Designing an antibody Fv against ErpA

The target is ErpA, an iron-sulfur cluster insertion protein from Clostridiaceae. The site on it combines a helix and the loop that follows it, exposed strand residues, and a loop nearer the C terminus, with hydrophobic and charged side chains close together.

Target sequence: MDKIIISEEAYKEFKEFLDENEVDNYSIRVNLAGFGCSGPAFNISVDDAKEGDITQKVNDIVFVVEEKLVDEFGGFKLLSTEENEGRGLSLKPIIESESGGCGSCGGGCH

Starting heavy and light variable domains: VH: EVQLVESGGGLVQPGGSLRLSCAASGLTDGIHIERWVRQAPGKGLEWVSLIRYSGRASYADSVKGRFIISRHNSKNILYLQMNSLRAEDTAVYFCARQNIIPGPQVWGQGTAVTVSA VL: DIQLTQSPSFLSASVGDRVTITCRASQGIKNRLAWYQQKPGRAPKLLIYAAKFLESGVPSRFSGSGSGTVFTLTISSLQPEDFATYYCQQYYSSRWTFGQGTKLEIK

Predicted starting complex, target first:
């Protein structure tokens, strides 16, 4: 089962951004960047696979992600700007927790 | 989310130099592009410079050869070295950052530069 | 570079009015157009991205439409806090460009 779900549109947008920024290594790691009031935040970086990583090739891009993250989040969806309601490219976990919001977060959510 | 704060603006004479800084904080990891944009008093917004992930820079024609964009990756600081300043460089200078993920651009609040005799 | 032309450059209107501002690009830019609001002495505030999507915290009276070369920003019922200058911006090219601005003043 694929651990990275990505449409043709999302792939094209992602590839255009990498090429525009002259990224020349298409080994792309998905990272847990932290936690906010909305739950976990993810980003990407250029990095080679290491022990404990799962890899998935999509055309000329190799996605790399720690197996622990795949176990916890089920994998990831890479959404195009259009698929993400115009908010830009986005990584979302396949296993999503309920949105609880920041009802009790006085000033700490922002 | 990333927050940006500019500094280093001030009053300088024509022909002088200044270096602007833009400090990034928050979720600063990831592939991104960084830019400087300026706004002269009573005028619209004008793109000034960008630096790509590769480190390759691009400049607006009005500043090419006089301004140098650079960054300190480990400190998450973007710089704009402004040399041979002219009266027409007077503006509020904003830094902006576009992460590929998450995708929307983030702007700083600006730092004012005044070039006058 | 991609030129953006806003119309009108100046607009006088009353509270409660519906106003529309147009941005025309010199070439196709898909949906890669943003709208900003700017008040004097402040940084630009993002209102609309990808031609039609509201930024978080932006009132629903703001809406955007268009794709390709012609885009519109509409305010359905003007409020006193909406009097400001509005800019369109393309981010289709890494070399960002902005429209010349539309100053919206109270009649």
């Amino acid at each position: 089962m694929d651990k990275i779900i990505i449409s043709e549109e999302a792939y094209k947008e992602f590839k255009e951004f990498l090429d525009e920024n002259e990224v020349d290594n298409y080994s792309i790691r998905v990272n847990l960047a932290g936690f906010g009031c909305s739950g976990p935040a993810f980003n990407i970086s250029v990095d080679d696979a290491k022990e404990g990583d799962i890899t998935q090739k999509v055309n000329d891009i190799v996605f790399v992600v720690e197996e622990k993250l795949v176990d916890e989040f089920g994998g990831f969806k890479l959404l195009s700007t259009e698929e993400n309601e115009g908010r830009g490219l986005s990584l979302k976990p396949i296993i999503e927790s309920e949105s609880g919001g920041c009802g009790s977060c006085g000033g700490g959510c922002h | 989310e990333v927050q940006l704060v500019e500094s280093g603006g001030g009053l300088v004479q024509p022909g002088g130099s200044l270096r602007l800084s833009c400090a990034a904080s928050g979720l600063t990891d990831g592939i991104h592009i960084e830019r400087w944009v300026r706004q002269a008093p009573g005028k619209g917004l004008e793109w000034v410079s960008l630096i790509r992930y590769s480190g390759r820079a691009s400049y607006a024609d009005s500043v090419k050869g006089r301004f140098i964009i650079s960054r300190h990756n480990s400190k998450n600081i973007l710089y704009l070295q402004m040399n041979s300043l002219r009266a027409e460089d007077t503006a509020v200078y904003f830094c902006a950052r576009q992460n590929i993920i998450p995708g929307p651009q983030v702007w700083g609040q600006g730092t004012a530069v005044t070039v006058s005799a | 570079d991609i030129q953006l032309t806003q119309s009108p450059s100046f607009l006088s209107a009353s509270v409660g009015d519906r106003v529309t501002i147009t941005c025309r690009a010199s070439q196709g830019i898909k949906n890669r157009l943003a709208w900003y609001q700017q008040k004097p002495g402040r940084a630009p505030k993002l209102l609309i991205y990808a031609a039609k999507f509201l930024e978080s915290g932006v009132p629903s009276r703001f809406s955007g439409s268009g794709s390709g070369t012609v885009f519109t920003l509409t305010i359905s019922s003007l409020q006193p806090e909406d009097f400001a200058t509005y800019y369109c911006q393309q981010y289709y090219s890494s070399r960002w460009t902005f429209g010349q601005g539309t100053k919206l003043e109270i009649k």

Binder residues are labelled heavy or light and numbered sequentially along each chain, not by an antibody scheme. Every structure here, and every gain, loss or tie, is estimated by computation rather than measured.

At the start, heavy I31 in CDR-H1 packs against the target and forms a backbone-to-backbone hydrogen bond with target I44. CDR-H2 meets target E20 to V23, while heavy I100 and I101 in CDR-H3 lie against hydrophobic residues, including target I44 and L89. The light chain reaches target E13, E20 and the loop around G86. Each design is made from the best design so far and compared with it.

1. Heavy Y53H with light S94G comes out about level with the start in the prediction. In CDR-H2, the tyrosine packs on target V23 and V46, while the smaller histidine reaches only V23. In CDR-L3, glycine keeps the backbone hydrogen bond to target E20 but lacks serine's side-chain bond and packing. These contacts seem to count for little here, and the starting design stays.

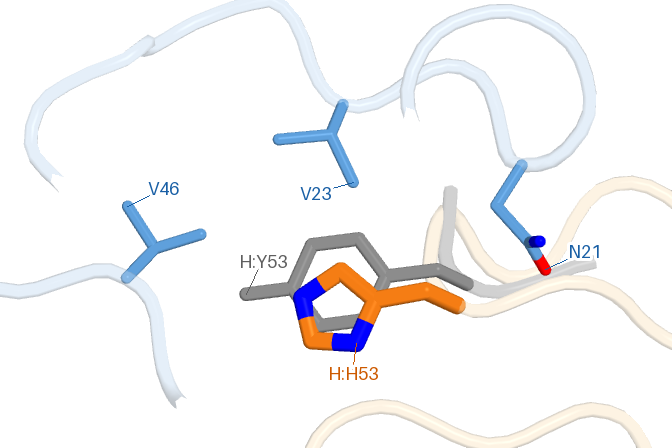
Heavy Y53H near target N21, V23 and V46, with the old side chain gray, the new one orange and target residues blue. Only one of the repeated predictions is pictured each time, with dashes for its possible hydrogen bonds; the text follows the consensus of the predictions, so the two can differ.

2. Light R32K/S94T makes no real difference to the prediction. The CDR-L1 arginine forms a salt bridge with target E13, whereas lysine, though also positive, only grazes E13 and T81. Threonine at light 94 gives up the hydrogen bonds to target E20. The tie suggests that these polar contacts are dispensable, perhaps because water can satisfy the same groups. Neither change is kept.

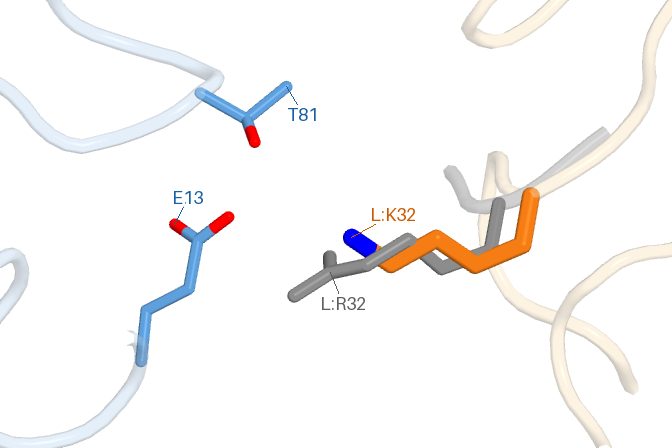
Light R32K beside target E13 and T81.

3. With heavy I31V and light A50P, the prediction is again about even. Valine, one carbon smaller than isoleucine, keeps the backbone bond and packing with target I44 but loses F17 and S45. In CDR-L2, proline hardly reaches target G86, on which alanine packs. The preserved backbone bond may be what makes the pair tolerable. The start remains the best design so far.

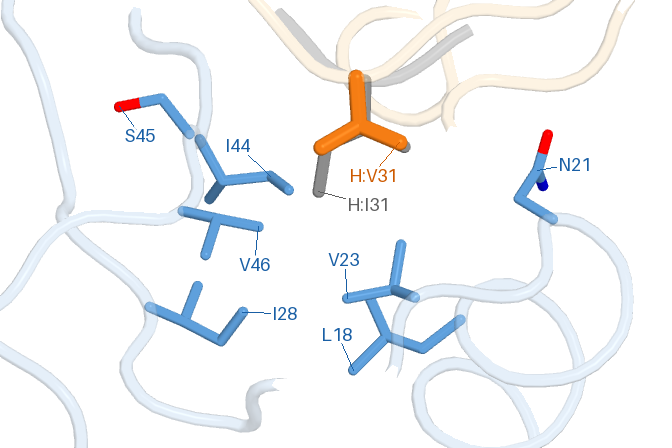
Heavy I31V among target residues including V23, I44, S45 and V46.

4. Heavy I31V, now with light S56L, also finishes level. This time valine packs on target F17 as well as I44, and the backbone bond persists. Light 56, in CDR-L2, only brushes target R87 as either serine or leucine. Valine thus looks acceptable at heavy 31, but nothing is carried forward.

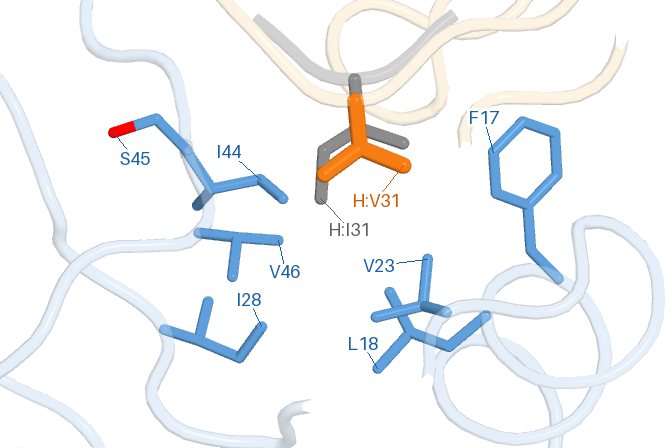
Heavy I31V with nearby target residues including F17, I44, S45 and V46.

5. Heavy D29L leaves the prediction essentially unchanged. This CDR-H1 residue hydrogen-bonds to target N43 through its backbone, which leucine does just as aspartate does. That probably explains why trading a charge for a hydrocarbon matters so little. The start is retained.

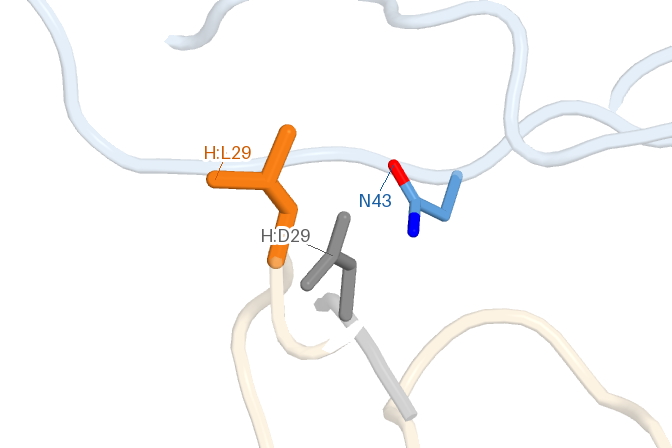
Heavy D29L next to target N43.

6. Heavy I33R/G103P comes out ahead in the prediction. In CDR-H1, isoleucine merely packs on target N21; arginine keeps that packing, hydrogen-bonds to N21 and forms a salt bridge with target E20. A long, positive hydrogen-bond donor is a natural partner for this polar, acidic end of the helix. In CDR-H3, glycine skims target R87 and L89, and proline makes no lasting contact, though it could stiffen the loop. Either change may be responsible, and both are carried forward.

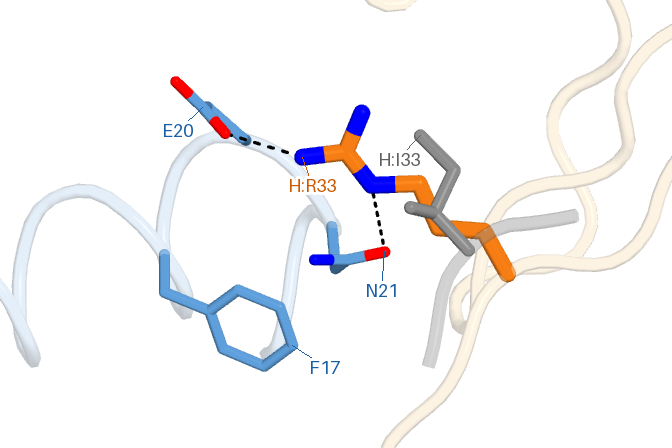
Heavy I33R near target F17, E20 and N21.

7. Heavy R56G/P102I falls far behind in the prediction. Glycine removes the CDR-H2 arginine's packing and salt bridge with target E22, although heavy R52 now pairs with that glutamate. In CDR-H3, proline barely reaches target G88 and L89, and isoleucine finds no steady partner. Losing the arginine is a plausible cause, but replacing proline may also loosen the loop. Design 6 stays the best design so far.

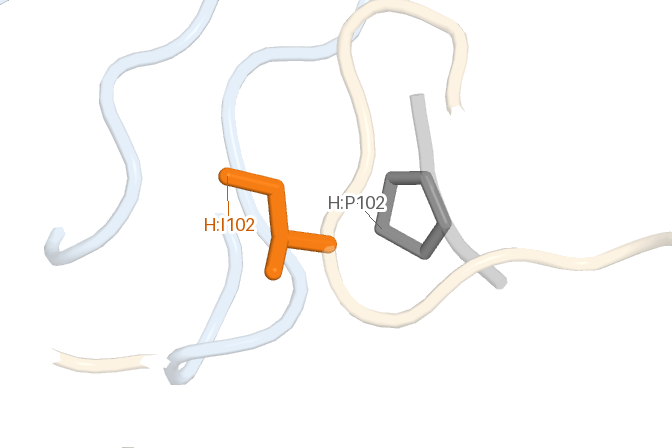
Heavy P102I, with the old binder laid onto the new pose and no target residue close enough to be drawn.

8. For heavy G30S/N99D, the prediction comes out ahead of design 6. In CDR-H1, glycine only skirts target I44 and S45, while serine packs on N43. In CDR-H3, asparagine has no consistent contact, and aspartate just reaches target N43. Nearby, heavy I101 gains packing on target L78. Small polar groups may suit the surroundings of N43, but the credit cannot be divided between the changes. Both are kept.

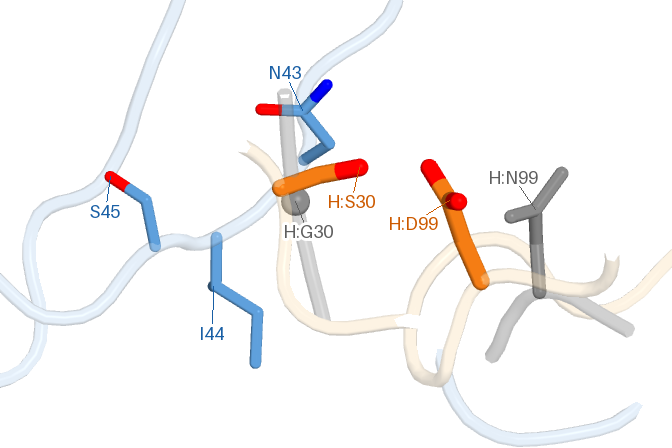
Heavy G30S/N99D near target N43, I44 and S45.

9. Light A50Q comes out behind. Alanine by now scarcely touches target G86, and the longer glutamine reaches T81, while light F53 loses its packing on target R87. Contacts are both gained and lost elsewhere, so they give no clear explanation. Since proline is tolerated in design 3, this position may prefer a compact residue. Design 8 stands.

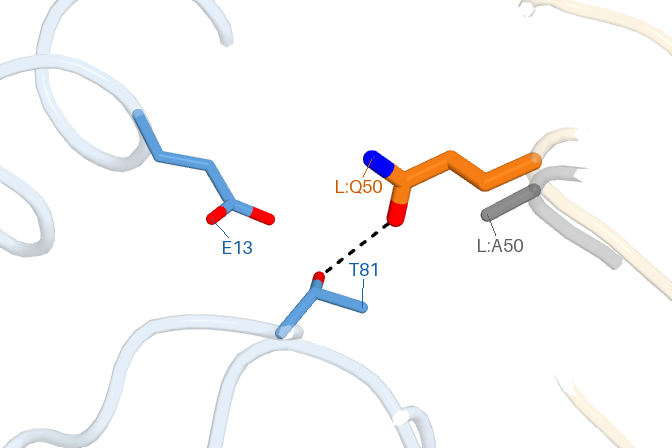
Light A50Q near target E13 and T81, with the old binder laid onto the new pose.

10. Heavy I31L/R33Q puts the design behind in the prediction. Isoleucine packs across target V23, I44, S45 and V46; leucine retains only I44, along with the backbone bond. Glutamine packs on and hydrogen-bonds to target N21, whereas the arginine in design 8 only lightly touches E20 and N21. Leucine lacks the beta branch shared by isoleucine and valine and may fit the strand less well, but the lost positive charge could matter too. Both changes are dropped.

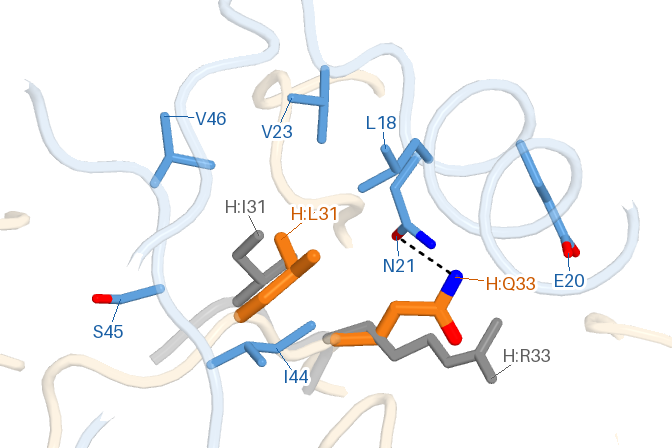
Heavy I31L/R33Q with target residues including E20, N21, V23, I44 and V46.

11. Heavy R56F/P102I lands far behind. Phenylalanine still packs on target E22 but cannot form a salt bridge. At heavy 102, proline's contact with target N43 gives way to isoleucine packing on R87 and G88. Bulk at heavy 56 does not rescue the combination, yet because P102I is shared with design 7, either position could be at fault. Design 8 remains in place.

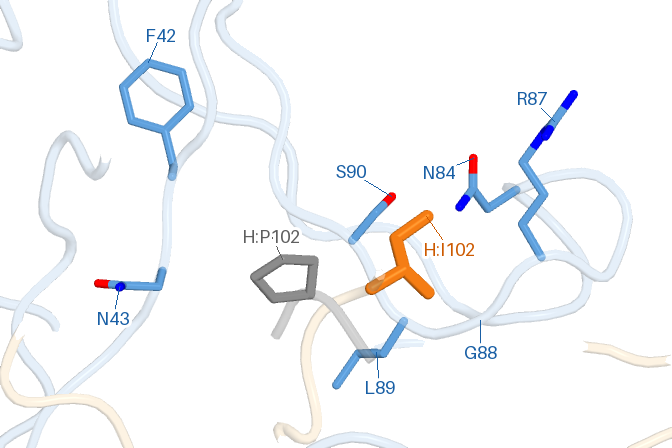
Heavy P102I among target residues including N43, R87, G88 and L89.

12. Heavy S54P/R56K, both in CDR-H2, comes out far behind in the prediction. Proline trades serine's hydrogen bond and packing with target E22 for packing on V23. Lysine touches E22 but, despite its charge, forms no salt bridge, and heavy Y53 loses target V23 and V46. Proline may distort the loop, and lysine may be a poor substitute for arginine's broader, multi-donor head group. Neither is kept.

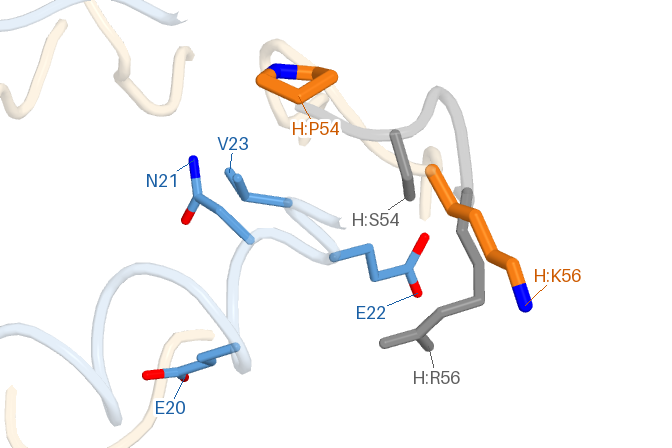
Heavy S54P/R56K facing target E20, N21, E22 and V23.

13. Heavy S54G on its own comes out ahead. Serine's contacts with target E22 disappear, and glycine forms a backbone-to-backbone hydrogen bond with target N21. Heavy R56 adds a hydrogen bond to the backbone of target E20, and another from its own backbone to E22. The likely reason is that glycine's small size and flexibility let CDR-H2 settle closer to the target. This becomes the best design so far.

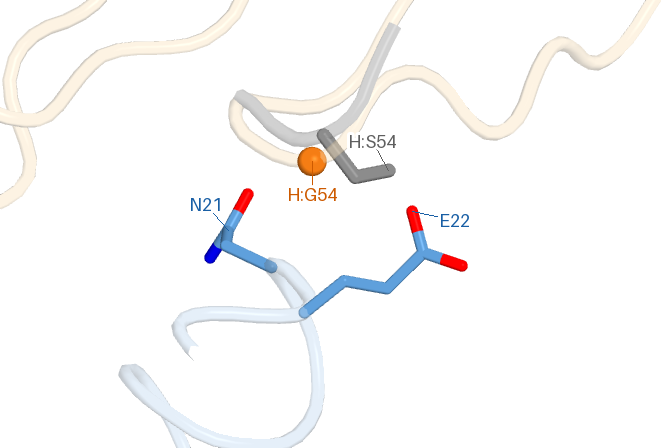
Heavy S54G beside target N21 and E22.

14. The prediction places heavy I101T behind design 13. Isoleucine packs on target I44 and L89, while threonine makes only slight contact with L89. Threonine is also beta-branched, but it is shorter and carries a hydroxyl, so it probably covers this hydrophobic patch poorly. Isoleucine stays.

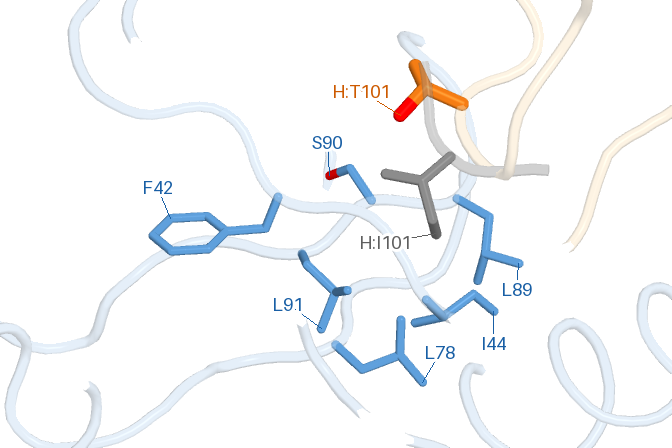
Heavy I101T near target residues including I44, L78, L89 and L91.

15. Heavy G54I drops far behind in the prediction. Isoleucine packs on target E22 and V23, but the backbone bond to N21 is lost, as are the hydrogen bonds heavy R56 gains in design 13. Glycine ahead of serine, and far ahead of isoleucine, suggests that a side chain here obstructs close backbone approach; the proline result is consistent with this. Glycine is retained.

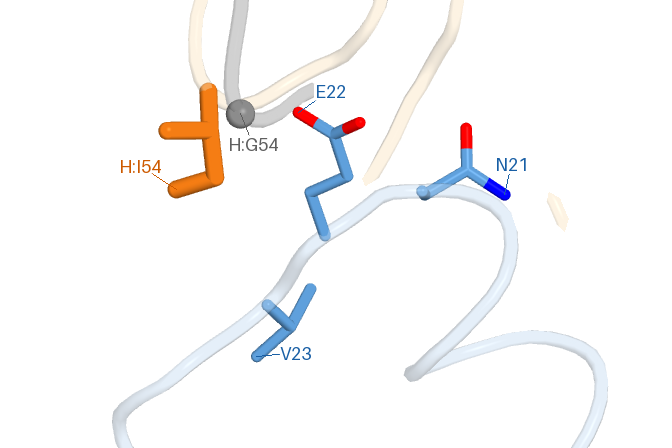
Heavy G54I against target N21, E22 and V23.

16. Heavy D29E comes out about even. Aspartate and the longer glutamate both barely reach target S45. Together with the leucine result, this suggests that the side chain at heavy 29 contributes little. The change is not kept.

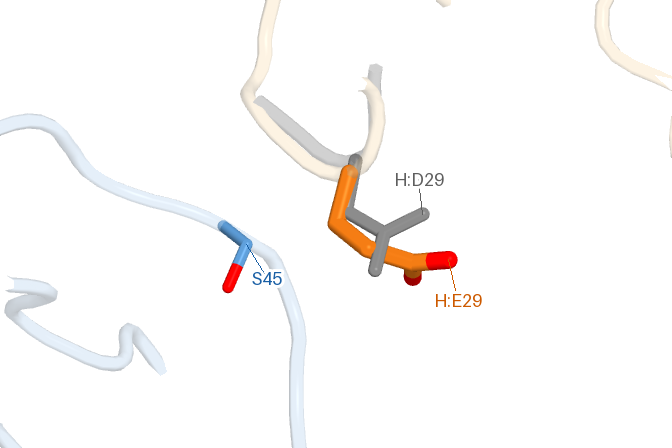
Heavy D29E near target S45.

The best design overall is design 13, which carries heavy G30S/I33R/S54G/N99D/G103P and the original light chain. It comes out far ahead of the start in the prediction, and its interface is modelled with confidence.

Final sequences: VH: EVQLVESGGGLVQPGGSLRLSCAASGLTDSIHRERWVRQAPGKGLEWVSLIRYGGRASYADSVKGRFIISRHNSKNILYLQMNSLRAEDTAVYFCARQDIIPPPQVWGQGTAVTVSA VL: DIQLTQSPSFLSASVGDRVTITCRASQGIKNRLAWYQQKPGRAPKLLIYAAKFLESGVPSRFSGSGSGTVFTLTISSLQPEDFATYYCQQYYSSRWTFGQGTKLEIK

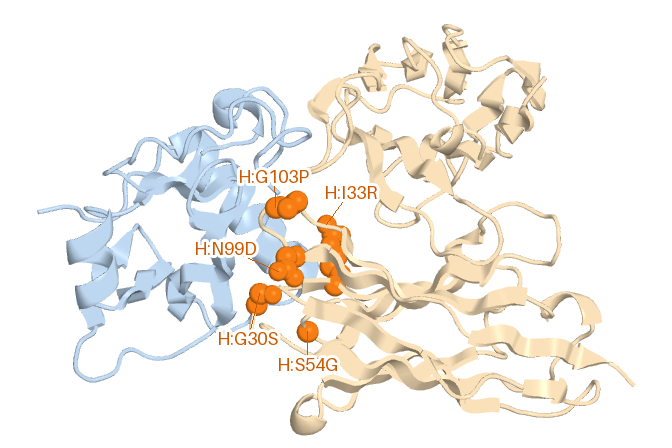
The whole final complex, with the target pale blue, the binder pale orange and side chains that differ from the start as orange spheres.

Against this target, the predictions favor an interface carried mainly by the heavy chain. At target E20 to E22, they favor glycine at heavy 54, allowing backbone contact, with arginines at heavy 56 and 33, though neither arginine is tested alone. Along target N43 to V46, they favor a beta-branched hydrophobic residue at heavy 31, bonded backbone to backbone with I44. They also favor isoleucine at heavy 101 against target I44 and L89, beside heavy I100 on target F17. Heavy S30 with D99, and P103 with R33, are supported only as pairs. Heavy 29 and light 32, 56 and 94 appear tolerant of the changes tried.

The predictions disfavor bulk at heavy 54, a small polar residue at heavy 101, glutamine at light 50 and the pair heavy I31L/R33Q. Every design that replaces heavy R56 falls far behind, always alongside a change at heavy 54 or 102, so the cautious choice is to keep heavy G54, R56 and P102 together.